The starting design was an antibody Fv that sat against a largely helical face of the NinB protein, gripping it mainly with the third heavy-chain loop and the first two light-chain loops. None of the binders here was ever made or tested, so every structure and every effect on binding is a prediction.

This was the target: MSKKEKPNIVVRKTPRGLQPVSGFDAEMLLAAPIGTEFNLVSLTRRSRPQLRTYWKALNEVVKATGKWPTSEKLHDALKRACGYVEIRYNLDGSSYIATDSISFEAMNHEEFCTYMDQAMAKLAEAVGYDPLAFLEAA

And this was the starting design: VH: QVQLQESGPGLVKPSQTLSLTCSFSGFSLSAKLVGVGWIRQPSGKGLEWLAHINSDDDKYYNPSLKSRLTISKDTSKNQVSLKITSVTAADTAVYFCARLRLFSIIIFSWGQGTLVTVSS VL: DIQMTQSTSSLSASVGDRVTITCRASQSIGSFLNWYQQKPGKAVKLLIYWVSNLRSGVPSRFSGSGSGTDYTLTISSLQQEDFATYFCQQGKTNNPTFGQGTKLEIK

Binder residues carry H: or L: for the heavy or light chain, target residues have no prefix, and numbering runs sequentially along each chain.

In CDR-H3, H:Arg101 formed salt bridges with Asp130 and Glu136, H:Phe108 rested on Glu136, H:Phe103 lay against Gln50, His109 and Cys113, and the backbone of H:Ser104 hydrogen-bonded to Asp117. From CDR-H1, H:Leu33 reached Leu135. On the light side, L:Phe32 covered Asp117 and Gln118, L:Trp50 lay across Met120, Ala121 and Ala124, and the framework residue L:Tyr49 hydrogen-bonded to Asp130. Each variant was built on the current lead, the best design up to that point, and compared with it.

The first variant, H:Phe103Leu, replaced the ring that touched Gln50, His109 and Cys113. It was expected to bind less avidly than the current lead, which stayed in place. The variant could not be positioned reliably on the target. Leucine is also hydrophobic, so hydrophobicity alone apparently did not substitute for the ring.

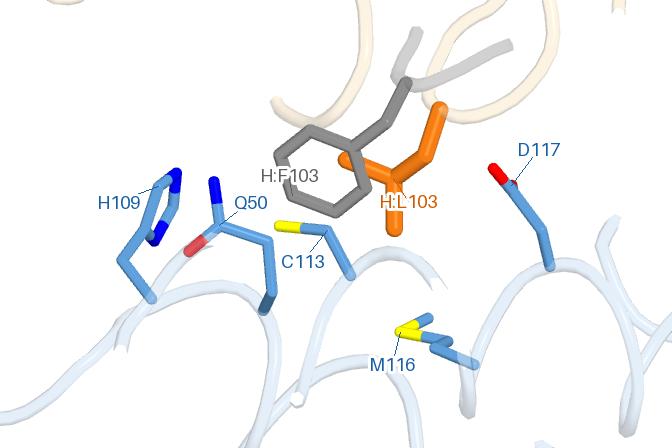
H:Phe103Leu, with the old side chain gray, the new one orange, and target residues including Gln50, His109 and Cys113 blue. Here and below, any dashes link polar atoms that lie close in one sampled model; a bond that most other predictions lack is treated as absent in the text.

L:Phe32Ser took the CDR-L1 ring off Asp117 and Gln118. Introducing it left predicted binding about the same, and the phenylalanine was kept. The serine hydrogen-bonded to Asp117, H:Ser104 switched its own bond to Asp117 from backbone to side chain, H:Leu33 reached Thr53, and H:Phe103 reached Met116. These gains may have offset the lost packing.

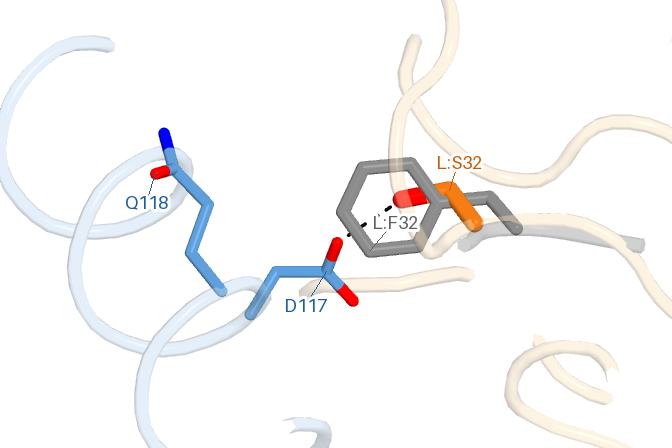
L:Phe32Ser beside the target's Asp117 and Gln118.

H:Asp58Tyr + L:Phe32Asn replaced that same ring along with a CDR-H2 aspartate that had no consistent contact. Set against the current lead, its computed binding was inferior, and it was dropped. With no dependable structure and two replacements at once, the loss could not be assigned to either.

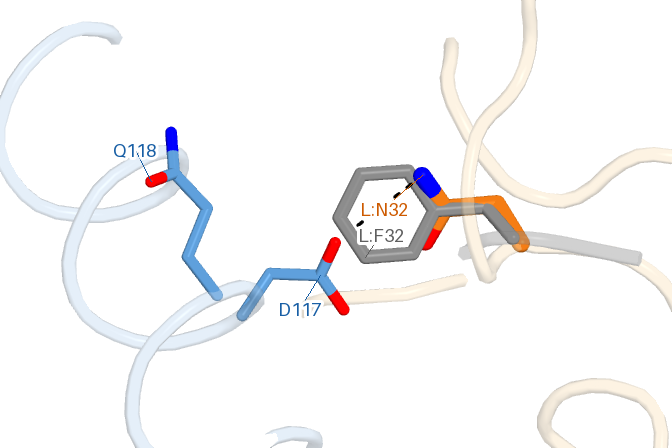
The L:Phe32Asn replacement, with the target's Asp117 and Gln118.

H:Lys32Val changed a CDR-H1 lysine that only grazed Pro49, Thr53 and Leu135. In the model, this variant engaged the target more strongly than the current lead did, and took its place. The valine settled against Pro49 and Gln50. A compact, branched hydrophobic group probably suited the proline ring better than a long, flexible, charged one.

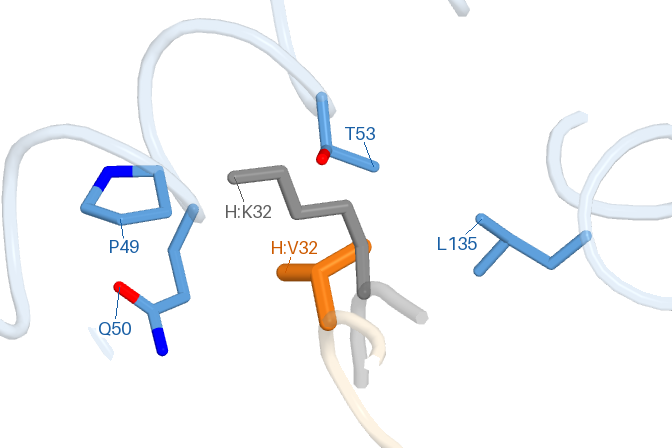
H:Lys32Val among the target's Pro49, Gln50, Thr53 and Leu135.

The binder was next modified through H:Arg101Lys + L:Asn53Trp. The arginine bridged Asp130 and Glu136, leaned on Leu132 and hydrogen-bonded to its backbone, while the CDR-L2 asparagine merely brushed Ala124, Tyr129 and Asp130. Predicted affinity fell steeply, and the current lead stood. No trustworthy complex emerged. Lysine keeps the charge but lacks the broad guanidinium group that can serve several partners, and tryptophan may have been too bulky. Either could have been responsible.

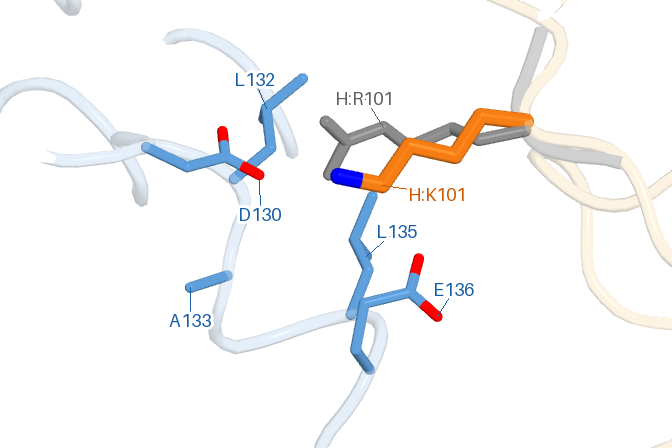
H:Arg101Lys, with the variant laid onto the earlier design's pose near the target's Asp130, Leu132 and Glu136.

Then came H:Ser104Gly, at the residue whose backbone bonded to Asp117. Computed affinity worsened greatly, and the serine stayed. The variant's placement was uncertain. Glycine can make the same backbone bond, so that contact does not explain the result, though added flexibility might have unsettled the loop.

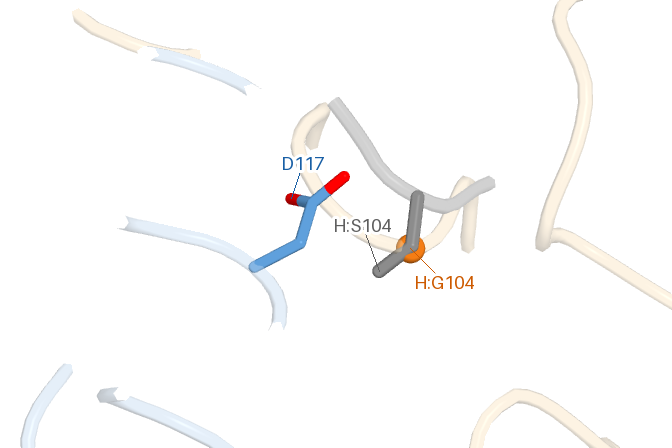
H:Ser104Gly next to the target's Asp117.

H:Arg99Lys + H:Arg101Tyr replaced two CDR-H3 arginines. In the current lead, H:Arg99 formed a salt bridge with Glu136, and H:Arg101 held Asp130, Leu132 and Glu136. This binder was expected to bind far less avidly, and was set aside. It had no convincing position on the target. A weaker hold on the acidic pair was a likely cause, although the two replacements could not be separated.

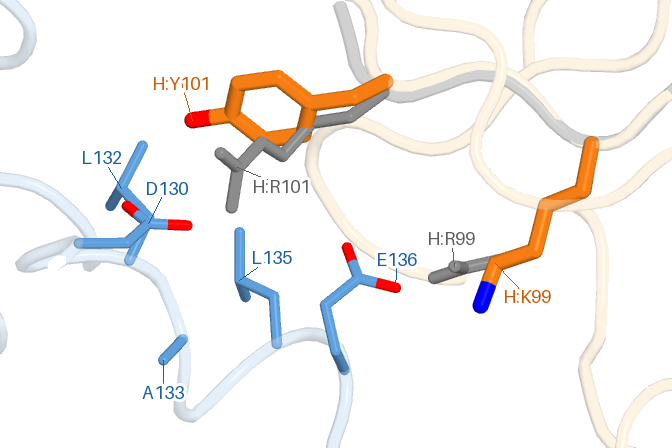
H:Arg99Lys + H:Arg101Tyr laid onto the earlier design's pose, by the target's Asp130, Leu132 and Glu136.

H:Leu33Gly removed the side chain resting on Leu135. Introducing it lowered predicted binding, so the leucine was retained. Glycine made no lasting contact, and H:Phe103 lost Cys113. Elsewhere, H:Val32 reached Thr53, and new hydrogen bonds joined H:Asp56 to Gln50 and H:Arg99 to the Leu135 backbone. Those gains apparently could not repay the loss of one leucine packed against another.

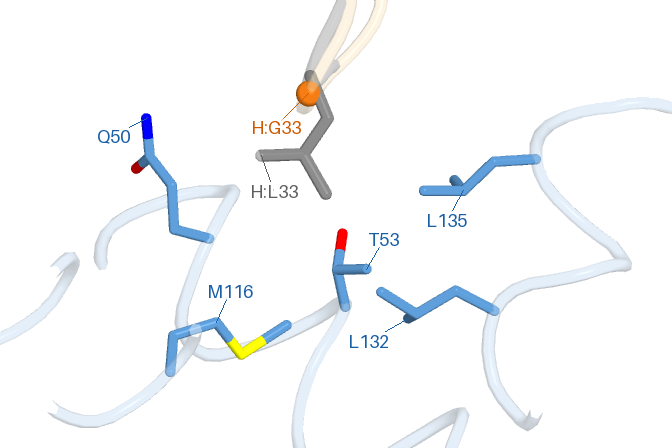
H:Leu33Gly with target residues including Gln50, Thr53 and Leu135.

H:Phe108His exchanged the CDR-H3 ring that lay on Glu136. Compared with the current lead, its modelled binding was far inferior, and it went no further. Its contacts could not be established. A smaller, more polar ring may have been a poor cover for the glutamate's carbon chain, or a poor support for the loop.

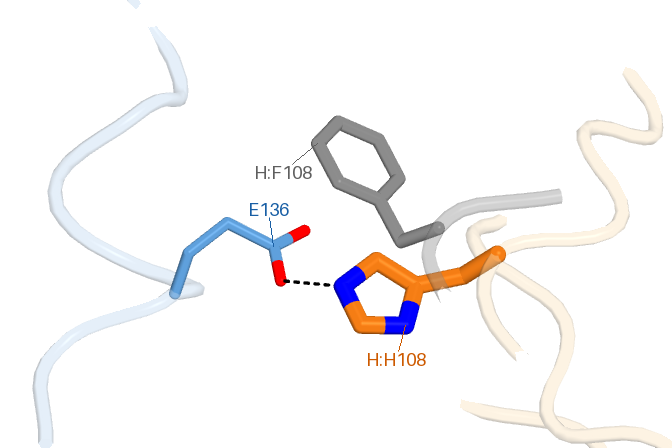
H:Phe108His beside the target's Glu136.

H:Val32Gly took away the side chain touching Pro49 and Gln50. The variant was predicted to engage the target much less strongly than the current lead did, and valine remained. No reliable arrangement was found, but glycine presumably left that surface uncovered and loosened CDR-H1.

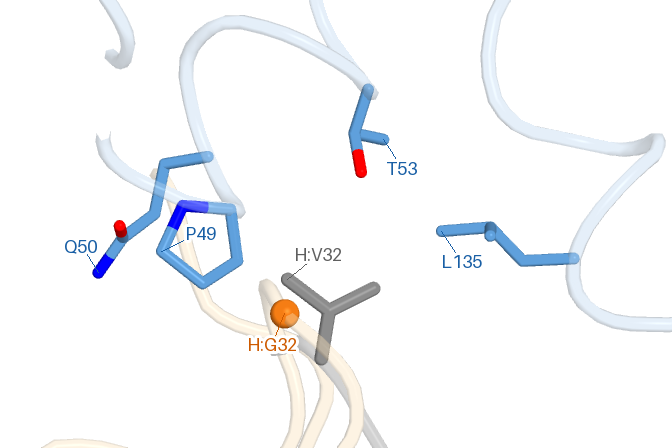
H:Val32Gly near the target's Pro49, Gln50, Thr53 and Leu135.

With H:Phe108Arg, the ring on Glu136 gave way to a positive charge. Predicted affinity fell sharply, and the replacement was discarded. The complex was too uncertain to read. Taken with the histidine result, this suggested that the position needed nonpolar bulk, even with an acidic neighbour on the target.

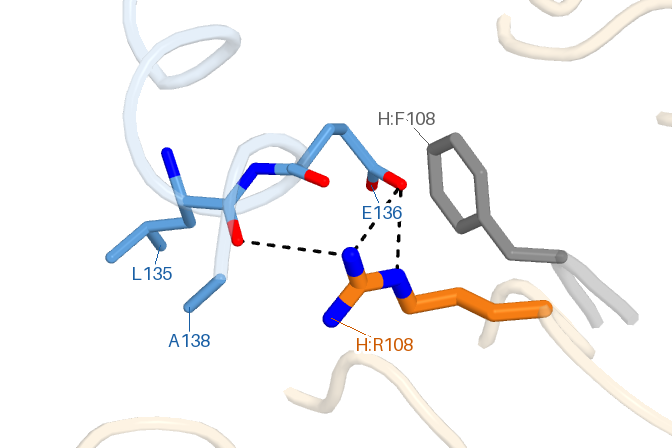
H:Phe108Arg with the target's Leu135, Glu136 and Ala138.

Next was H:Arg99Glu, which reversed the charge of a residue paired with Glu136. Computed affinity worsened severely, leaving the current lead unchanged. There was no credible structure to inspect, but trading a salt bridge for repulsion between two carboxylates was the natural explanation.

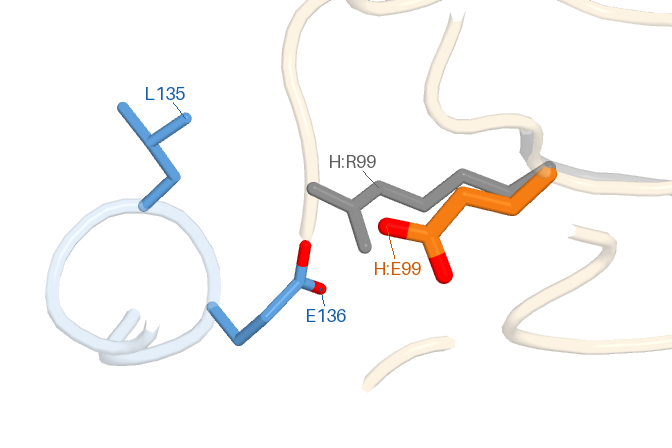
H:Arg99Glu laid onto the earlier design's pose, beside the target's Leu135 and Glu136.

L:Asn53Ile changed the CDR-L2 residue that skimmed Ala124, Tyr129 and Asp130. This binder was expected to bind more avidly, and it became the current lead, with H:Val32 carried along. Isoleucine packed against Ala124, and L:Trp50 gained contact with Asp130. A moderately sized hydrophobic side chain probably extended the nonpolar patch around the alanine's methyl group.

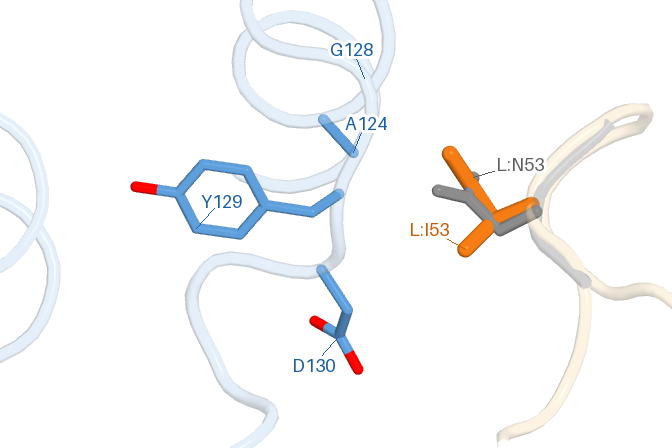
L:Asn53Ile facing the target's Ala124, Gly128, Tyr129 and Asp130.

H:Phe103Asn + H:Ile105Arg altered two CDR-H3 positions. In the current lead, the phenylalanine touched Gln50, His109, Cys113 and Asp117, with a backbone hydrogen bond to that aspartate, while the isoleucine had no regular partner. As modelled, the variant engaged the target more strongly, and both replacements were carried forward.

H:Asn103 now hydrogen-bonded to Asp117, and H:Arg105 formed a salt bridge with it, while the backbone bond from H:Ser104 disappeared. In CDR-H2, H:Asp56 traded its salt bridge and packing with Arg46 for a backbone hydrogen bond, and gained packing and a hydrogen bond with His109. Giving Asp117 complementary polar partners plausibly outweighed losing the ring, but neither replacement was tried alone, so the credit belonged to the pair.

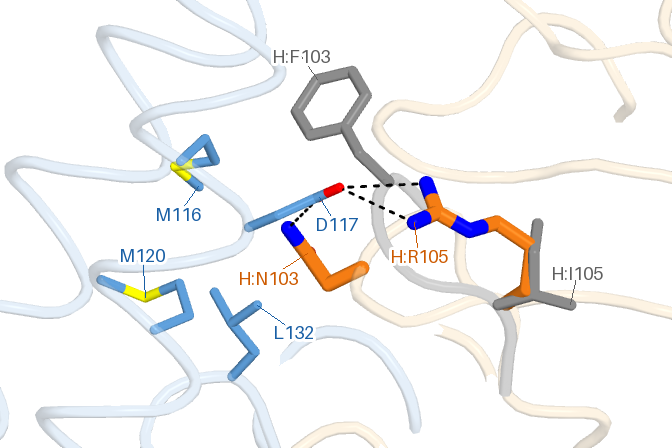
H:Phe103Asn + H:Ile105Arg, with the old binder laid onto the new pose near the target's Met116, Asp117, Met120 and Leu132.

H:Val32Phe put an aromatic ring where valine met Pro49 and Gln50. Set against the current lead, its predicted binding was far inferior, and it was not kept. The ring touched Pro49 but not Gln50, and H:Asp56 no longer packed against His109. Considering lysine and glycine as well, this site seemed to favor a hydrophobic side chain of modest size.

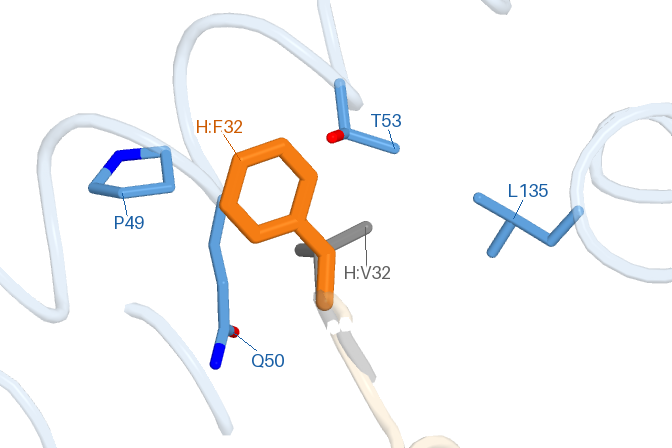
H:Val32Phe among the target's Pro49, Gln50, Thr53 and Leu135.

The best design overall therefore carried H:Lys32Val + H:Phe103Asn + H:Ile105Arg + L:Asn53Ile. Its predicted binding was far better than that of the starting design, with moderate confidence in the modelled interface.

This was its sequence: VH: QVQLQESGPGLVKPSQTLSLTCSFSGFSLSAVLVGVGWIRQPSGKGLEWLAHINSDDDKYYNPSLKSRLTISKDTSKNQVSLKITSVTAADTAVYFCARLRLNSRIIFSWGQGTLVTVSS VL: DIQMTQSTSSLSASVGDRVTITCRASQSIGSFLNWYQQKPGKAVKLLIYWVSILRSGVPSRFSGSGSGTDYTLTISSLQQEDFATYFCQQGKTNNPTFGQGTKLEIK

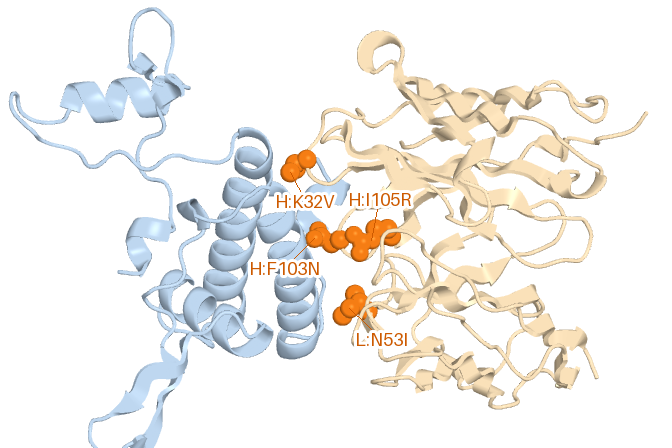
The whole final complex, with the target pale blue, the binder pale orange, and side chains that differ from the start as orange spheres.

So what did this target want from a binder? The predictions favored positive and polar partners for its acidic residues: H:Arg99 and H:Arg101 at Glu136, H:Arg101 and L:Tyr49 at Asp130, and H:Asn103 together with H:Arg105 at Asp117. In the best design, H:Asp58 supplied the opposite pairing with Arg46, and H:Asp56 held His109.

Around those polar contacts, they favored hydrophobic side chains of fitting size: valine at H:32 against Pro49, leucine at H:33 against Leu135, phenylalanine at H:108 on Glu136, and L:Trp50 with L:Ile53 around Ala124. Position L:32 accepted either phenylalanine or serine. They argued against glycine at H:32, H:33 or H:104, a large ring at H:32, leucine at H:103, histidine or arginine at H:108, and a negative charge at H:99. Every variant that gave up H:Arg99 or H:Arg101 was predicted to bind far more weakly.